Target, L-2,4-diaminobutyric acid acetyltransferase from a bacterium (the sequence may be one domain of it): MESKVAEGLQLREPVLDDGKAVHDLISNCPPLDLNSTYNYFLLCSHFSETCVVGDQDSTILAFLSAYRLPKSPETLFVWQVAVDSALRGHGMAGRMLEEVLARPACHGVRYIETTVSPSNTSSRRFFERYAEKRQLGWHEETFLAEEQFGGEGHESEVLFRVGPF
Starting binder, a nanobody (VHH) of 118 residues: EVQLVESGGGLVQPGGSLRLSCTASGMISDTYTMGWYRQAPGNQRELAATILTSDSTYYADSVKGRFTISRDKNTVYLQMNSLKPEDTAVYYCHLYYREEGGSIHEYWGQGTQVTVSS

Folding the sequences together gives this model.
Amino acid sequence: MESKVAEGLQLREPVLDDGKAVHDLISNCPPLDLNSTYNYFLLCSHFSETCVVGDQDSTILAFLSAYRLPKSPETLFVWQVAVDSALRGHGMAGRMLEEVLARPACHGVRYIETTVSPSNTSSRRFFERYAEKRQLGWHEETFLAEEQFGGEGHESEVLFRVGPF
Amino acid sequence: EVQLVESGGGLVQPGGSLRLSCTASGMISDTYTMGWYRQAPGNQRELAATILTSDSTYYADSVKGRFTISRDKNTVYLQMNSLKPEDTAVYYCHLYYREEGGSIHEYWGQGTQVTVSS
């Protein structure tokens, strides 16, 4: 039925010591931007309550990073979602998002926001399907124009806002 | 309508054990969170332990390693071992879920006194 790898996977809050393994996972998940290893140590410690790791026998095979917006804490911003290729096509991203939303730290969340580049159709589809399945509305708008990236060749970023719950 | 039936509390000596249970009924959603929050005199209500329908568990640091939450269908159990005077509180069963269509539902039990006398 489900993948045998996914069957043995445990979802949990990250801890500081997961940071290196998370960095390594992200490095193997194009087209995700790879941030510094230090960034992942900080996410796994300071933001652990709103992040998720998928752990199988001490191997990190999935990661979701998110945080509640400091100025709008009813909104959970989802930054990165990484799933090892062995888990592909088995709904792991949805499982991680449901897990974090069910946590006590997220009980006040009424909106999800994320940003995607226009060319990242898989991420776009994921959040559209997530909203449809729960009969939630969504809105989109340009968040960052190409010009704001200073000629780096970076696409615009489109903001998706899902909710309210 | 949603109902929560709590049982288990009582008086115990330090180092002792107690087991709380809470049975929920009337939920519309297949996905929900159940657990216990506790409130000691003069303090705010705080999380003790919670379990998701995925069976993921979350504990306050103060109870990790001593408390174990588990679920059998719509009943959750909190096994409290190595109890300390600091664990003295009213323990409230808590049910939380998000309905399809976005509505949030939150319910609290009437509370169960746990007293650990030194």

Numbering runs sequentially along each chain as shown, so the nanobody numbers are not from an antibody scheme. The complexes are models, and each effect below is judged from how a structure prediction model scores the interface; nothing here is measured.

The site on the target centres on a helix carrying Glu98, Glu99, Leu101 and Ala102, and on the loop after it, from Arg103 to Val109. Around these lie Leu11 and Glu13, the stretch from Arg134 to Leu136, and Phe165 near the C-terminus. It is a mixed surface: acidic on the helix, basic at Arg103 and Arg134, greasy at Ala102, Pro104 and Phe165.

In the starting model, CDR2 covers the helix and the start of the loop. Binder Leu52 packs against target Glu99 and Ala102, Ser54 and Ser56 hydrogen-bond to Glu99, and Thr50 and framework Leu47 sit on Pro104. CDR1 contributes Thr33, and CDR3 reaches the rest of the loop through Tyr96 and Arg98. This design is the first template. Each mutant is compared with the template of the moment, which changes only when a mutant ranks better.

### Mutant 1: Y58M

Y58M, at the end of CDR2, is expected to reduce affinity. In the template, Tyr58 packs on target Glu13 and Arg103 and hydrogen-bonds to Glu99 and Arg103. Met58 keeps only the packing on Arg103, while binder Arg98 picks up a hydrogen bond to the backbone of Leu101. The likely problem is that Met has no hydroxyl to replace Tyr's polar contacts with these charged residues. The template stays.

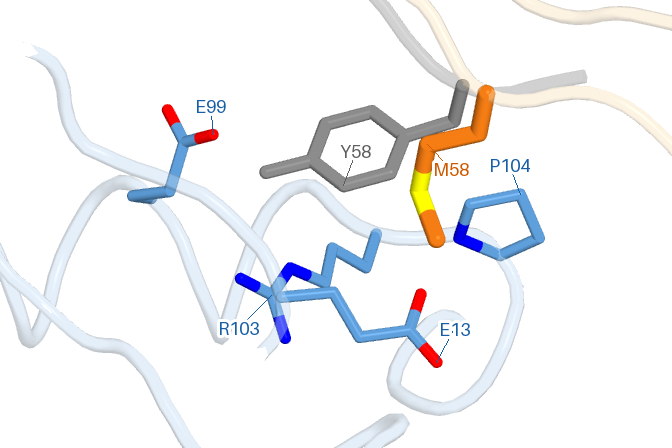
Close-up of Y58M with target Glu13, Glu99, Arg103 and Pro104; the old side chain is gray, the new one orange and the target's residues blue. The close-ups each come from a single predicted structure, whose polar contacts are dashed; the description keeps to bonds found in a majority of the models.

### Mutant 2: R98H

With R98H, in CDR3, the modelled interface deteriorates. Arg98 hydrogen-bonds to the backbone of target Cys106 and Val109. His98 makes neither bond and packs on Phe165 instead, and the neighbouring Tyr96 loses its own bond to the backbone of His107. His is shorter than Arg, which may be why it misses the loop backbone. The template is unchanged.

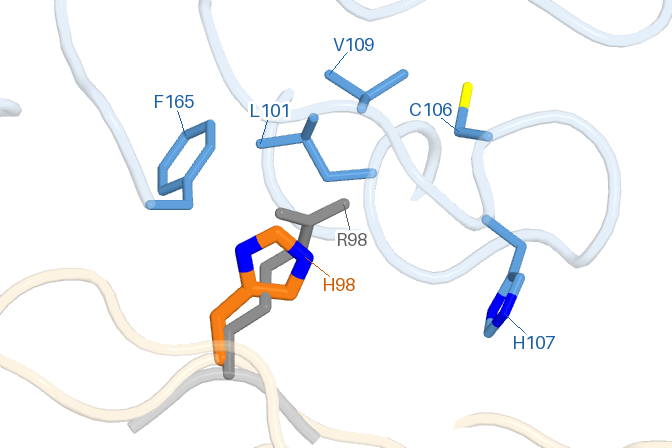
Close-up of R98H with target Leu101, Cys106, His107, Val109 and Phe165.

### Mutant 3: R98T

R98T, at the same CDR3 position, ranks worse than the template. Both of Arg98's hydrogen bonds to the target's loop backbone go, and the model cannot settle on a placement for Thr98. Thr is probably too small to span the distance that Arg covers. The template still has Arg98.

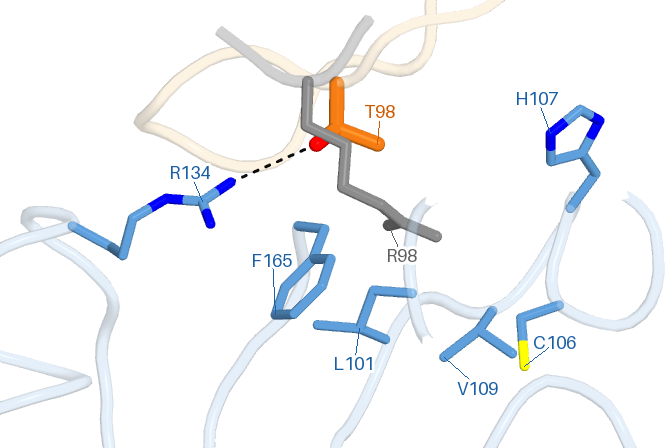
Close-up of R98T with target Leu101, Cys106, His107, Val109, Arg134 and Phe165.

### Mutant 4: T50Q

T50Q, at the start of CDR2, is predicted to be strongly deleterious. Thr50 is a small side chain resting on target Pro104. Gln50 is longer, and the model gives it no reliable position. A plausible reading is that the extra length does not fit against Pro104. The template is kept.

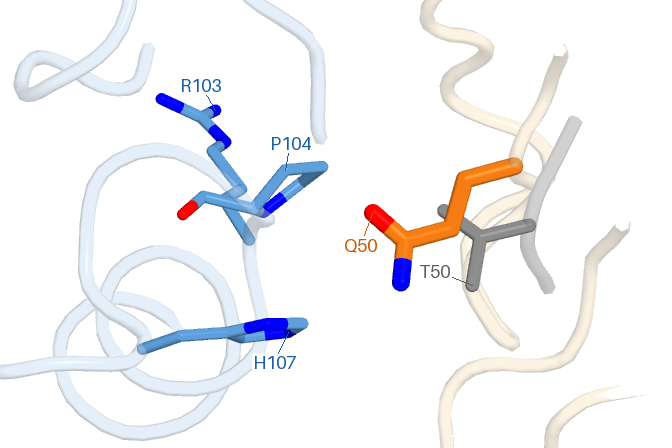
Close-up of T50Q with target Arg103, Pro104 and His107.

### Mutant 5: T50I

T50I is also predicted to be deleterious, though less severely than T50Q. Ile is hydrophobic and might look like a natural partner for target Pro104, yet its position is as uncertain as Gln50's was. Polarity alone therefore does not account for the pair. Both side chains are larger than Thr, so limited room is the simpler inference. Thr50 remains in the template.

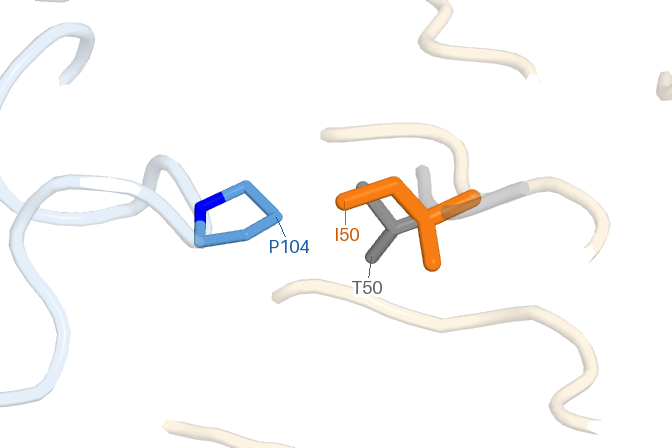
Close-up of T50I with target Pro104.

### Mutant 6: S103A

S103A, late in CDR3, is predicted to be neutral. Ser103 only grazes target Phe165, and Ala103 makes no lasting contact with the target at all. Removing a hydroxyl that does so little would be expected to cost little. The template does not change.

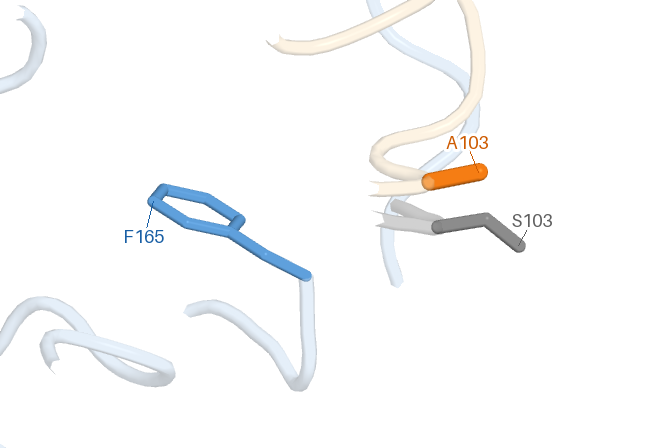
Close-up of S103A with target Phe165.

### Mutant 7: R98K

R98K keeps the positive charge in CDR3, but it is expected to reduce affinity. Lys98 hydrogen-bonds to the backbone of target Leu101 and packs on Phe165; the template's bonds to the backbone of Cys106 and Val109 are gone. Charge by itself evidently does not preserve what Arg98 does in this model. The template keeps Arg98.

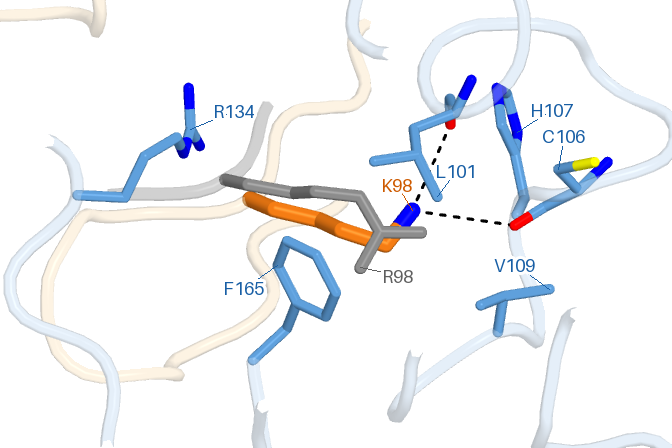
Close-up of R98K with target Leu101, Cys106, His107, Val109, Arg134 and Phe165.

### Mutant 8: T33A

For T33A, in CDR1, the modelled interface improves. This costs a hydrogen bond: Thr33 bonds to the backbone of target Ala102, whereas Ala33 makes only light contact with Ala102 and His107. Arg98 gains a bond to the backbone of Leu101, which may compensate in part, but the contacts don't fully explain the gain. T33A is carried forward, and the new template has Ala33.

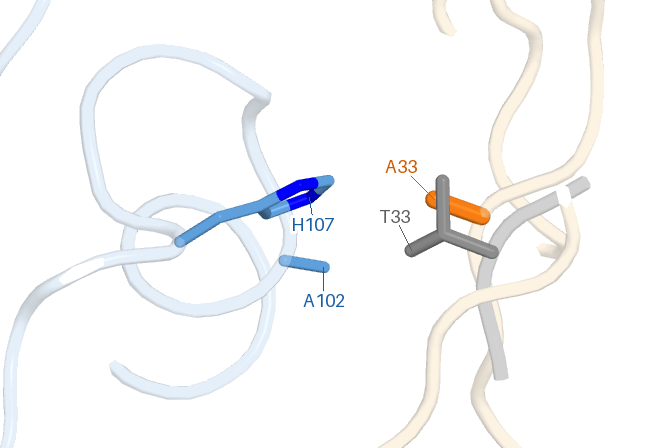
Close-up of T33A with target Ala102 and His107.

### Mutant 9: R98F

R98F, made on the Ala33 template, ranks better. Arg98 here hydrogen-bonds to the backbone of target Leu101, Cys106 and Val109 and packs on Leu101 and Phe165. Phe98 gives up all three bonds and packs on Leu101, Ala102 and Phe165. Around it, Tyr96 swaps its bond to the backbone of His107 for packing on Ala102, Thr31 gains a hydrogen bond to Glu98, and the backbone pairing with Arg134 passes from binder Gly101 to Gly102. Phe is large, aromatic and nonpolar, which probably suits this greasy patch better than the smaller or more polar His, Thr and Lys, although those were tried with Thr33 still present. R98F joins T33A in the template.

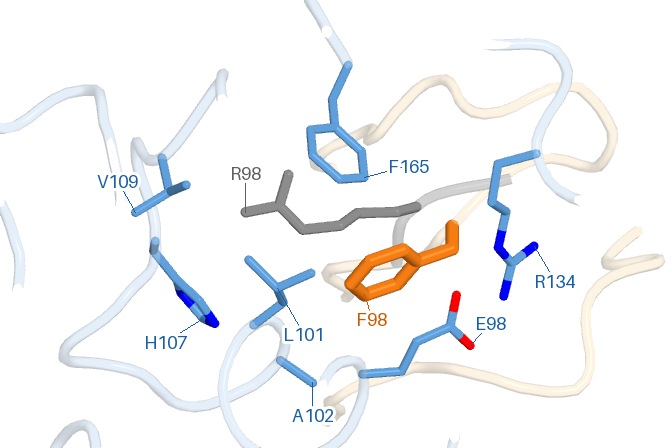
Close-up of R98F with target Glu98, Leu101, Ala102, His107, Val109, Arg134 and Phe165.

### Mutant 10: S103R

S103R is predicted to be neutral. Despite its size and charge, Arg103 of the binder touches target Phe165 as lightly as Ser103 does. Elsewhere, Ala33 now packs on Ala102, and the backbone of binder Glu99 hydrogen-bonds to target Arg134, with no clear effect on the ranking. Position 103 probably lies at the margin of the interface, since neither Ala nor Arg matters there. The template stays as it is.

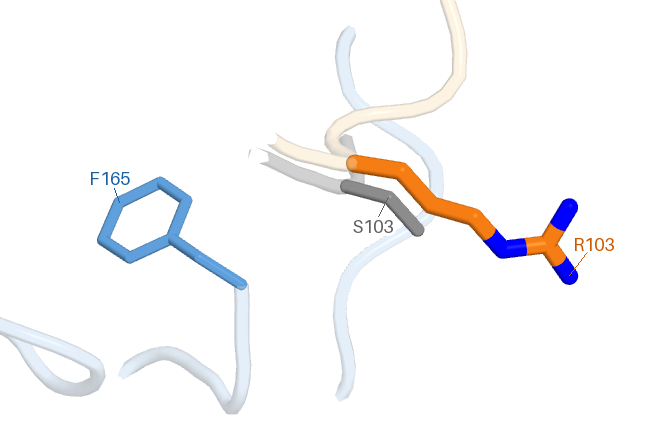
Close-up of S103R with target Phe165.

### Mutant 11: I104L

I104L, near the end of CDR3, is expected to reduce affinity. Ile104 packs on target Phe165 in the current template; Leu104 only brushes Phe165 and Val109. Phe98 also loses its packing on Ala102, while the backbone of binder Glu99 gains a hydrogen bond to Arg134. Ile and Leu are equally greasy and equal in size, so side-chain shape is the likely difference. Ile104 is retained.

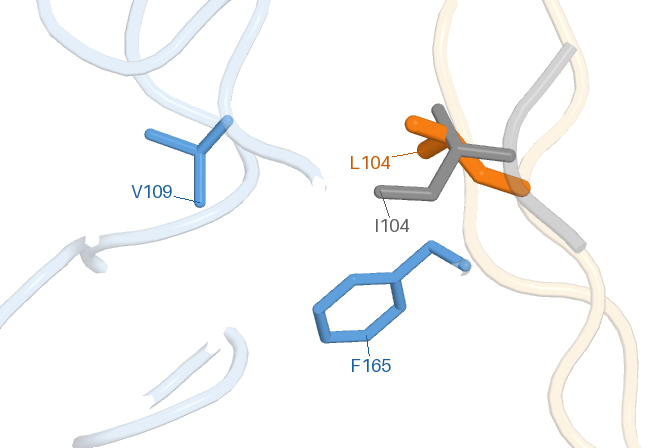
Close-up of I104L with target Val109 and Phe165.

### Mutant 12: G102T

The modelled interface deteriorates with G102T, in the middle of CDR3. Gly102 pairs backbone to backbone with target Arg134, and Thr102 has only a faint contact there. Gly has no side chain, so adding one may disturb this close approach. The template keeps Gly102.

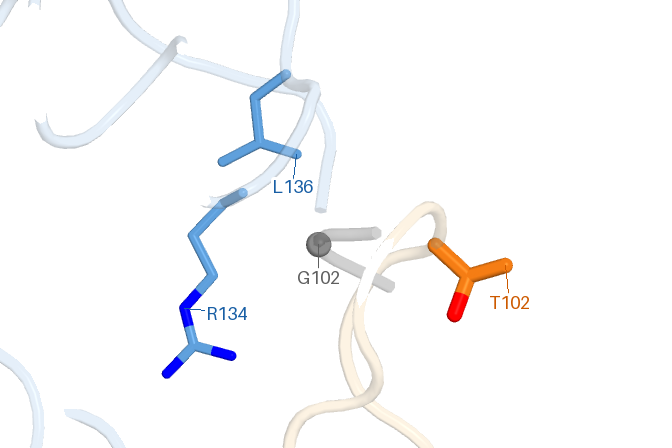
Close-up of G102T with target Arg134 and Leu136.

### Mutant 13: Y32L

Y32L, in CDR1, is predicted to be beneficial. Tyr32 has no steady contact with the target, whereas Leu32 packs on Ala102. Leu52 also gains packing on Arg103, and Tyr58 a hydrogen bond to Glu13. Against that, Thr31 loses its bond to Glu98, and Phe98 its packing on Leu101 and Ala102. The gain plausibly comes from placing a nonpolar side chain on nonpolar Ala102. The template now carries T33A, R98F and Y32L.

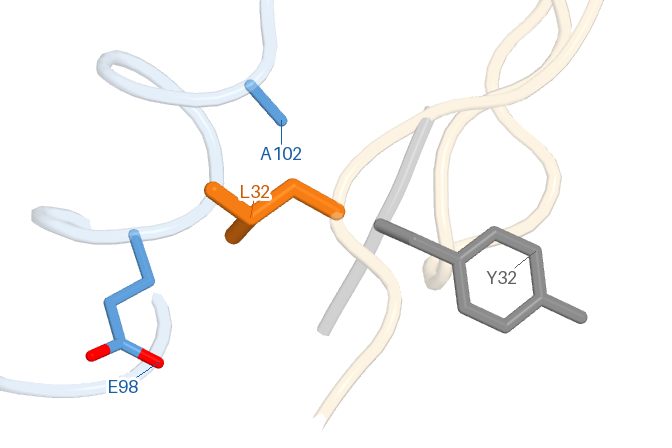
Close-up of Y32L with target Glu98 and Ala102.

### Mutant 14: L52Y

L52Y, in CDR2, ranks far worse. Leu52 packs on target Ala102 and Arg103, and Tyr52 touches both of these and Glu99 as well. The losses are in its neighbours: Leu32 shifts from Ala102 to Glu98, Thr50 leaves Pro104, and Tyr58 drops its bond to Glu13. The bulkier ring probably crowds the residues around it. Leu52 stays in the template.

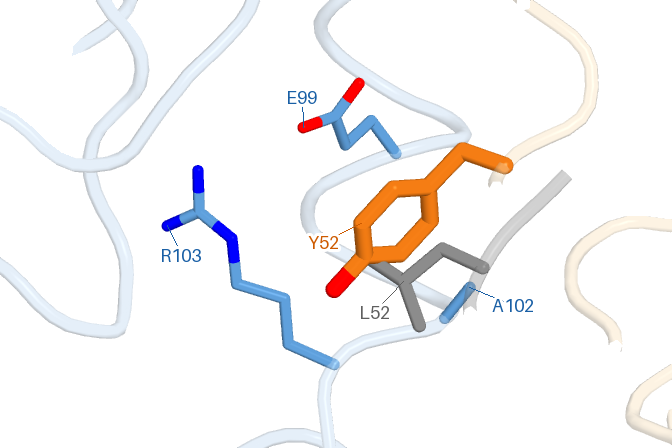
Close-up of L52Y with target Glu99, Ala102 and Arg103.

### Mutant 15: Y58N

Y58N is predicted to be strongly deleterious. In this template, Tyr58 hydrogen-bonds to target Glu13 and Arg103 and packs on both, as well as on Pro104. Asn58 has only slight contact with Glu13 and Pro104. Asn is polar but much smaller than Tyr, so it probably cannot cover the same surface. The template holds on to Tyr58.

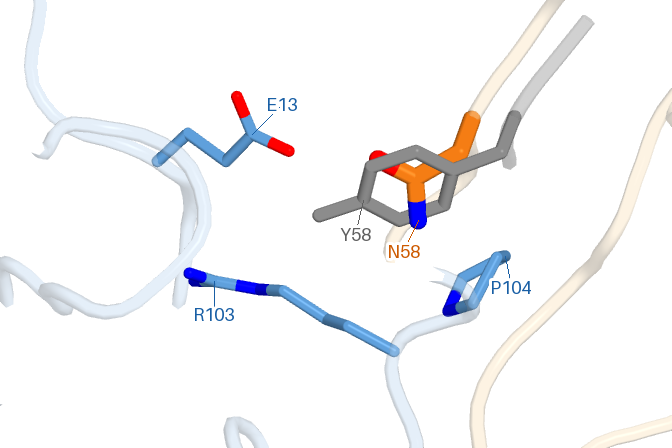
Close-up of Y58N with target Glu13, Arg103 and Pro104.

### Mutant 16: I104M

I104M ranks worse, even though Met104 still packs on target Phe165 as Ile104 does. The one recorded loss is Phe98's packing on Glu98. Met is the more flexible side chain, which may make it a poorer fit, but the contacts only hint at the cause. Ile104 is kept.

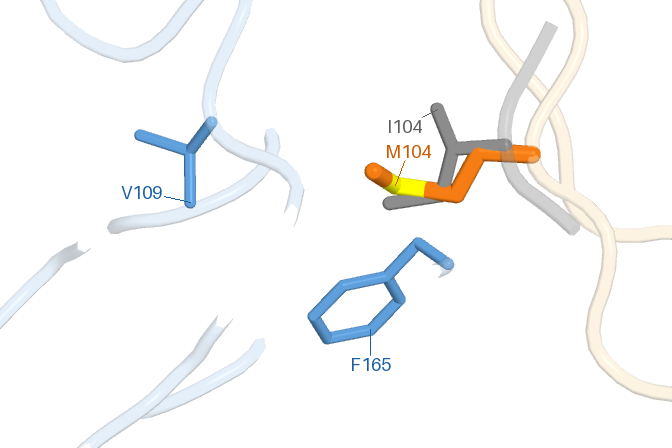
Close-up of I104M with target Val109 and Phe165.

### Mutant 17: L52R

L52R is expected to reduce affinity sharply. Leu52's packing on target Ala102 and Arg103 is replaced by a side chain the model cannot place with confidence. Arg is larger than Leu and brings a positive charge close to Arg103, so poor fit and repulsion are both plausible. The template is unchanged.

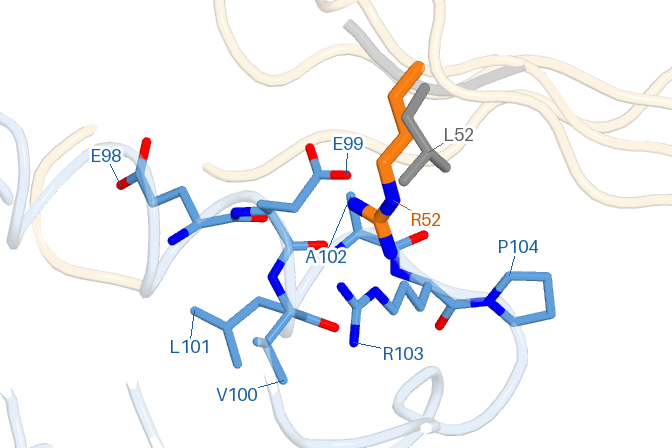
Close-up of L52R, laid onto the earlier design's pose, with target Glu98, Glu99, Val100, Leu101, Ala102, Arg103 and Pro104.

### The design that comes out on top

The best-ranked design carries Y32L, T33A and R98F: EVQLVESGGGLVQPGGSLRLSCTASGMISDTLAMGWYRQAPGNQRELAATILTSDSTYYADSVKGRFTISRDKNTVYLQMNSLKPEDTAVYYCHLYYFEEGGSIHEYWGQGTQVTVSS

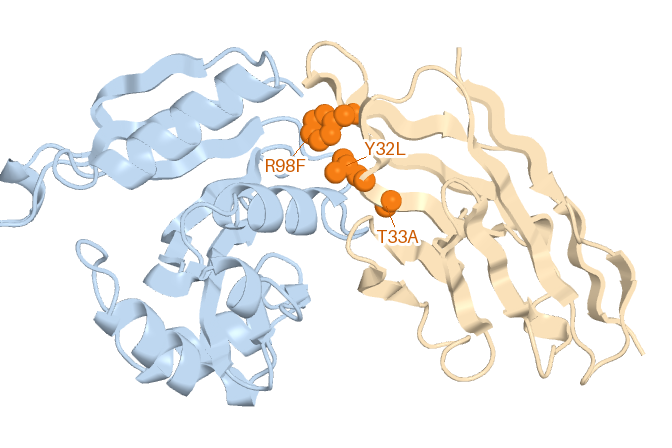
The whole final complex, with the target in pale blue, the binder in pale orange and the side chains that differ from the start as orange spheres.

It ranks far better than the starting design, and its modelled interface is confident. CDR2 still holds the helix edge, with Ser54 and Ser56 on target Glu99 and Tyr58 on Glu13 and Arg103. In CDR3, Phe98 and Ile104 pack on Phe165. In CDR1, Leu32 packs on Ala102, and Asp30 forms a salt bridge with Arg134.

### What this target wants from a binder

The predictions favor a nonpolar centre with polar contacts around it. Over target Ala102, they favor Leu at 32 and a small Ala at 33, though only one replacement was tried at each. At 52, Leu suits the ground between Ala102 and Arg103; the larger Tyr and Arg both rank far worse.

Position 58 calls for a side chain that is both broad and able to hydrogen-bond, to serve Glu13 and Arg103. Tyr does both, while Met lacks the bonding and Asn the size. Position 50, against Pro104, favors the small Thr over Gln or Ile.

In CDR3, Phe is the best choice seen at 98, facing Phe165, but it was tested only alongside Ala33, so its benefit without T33A is unknown. Ile at 104 is preferred to Leu or Met, and Gly at 102 to Thr, the only alternative tried. Position 103 tolerates Ser, Ala or Arg and offers little to gain.

The main things to avoid are bulk at 50 and 52 and the loss of Tyr58. Counting hydrogen bonds is also a poor guide here: T33A and R98F each give some up and still rank better.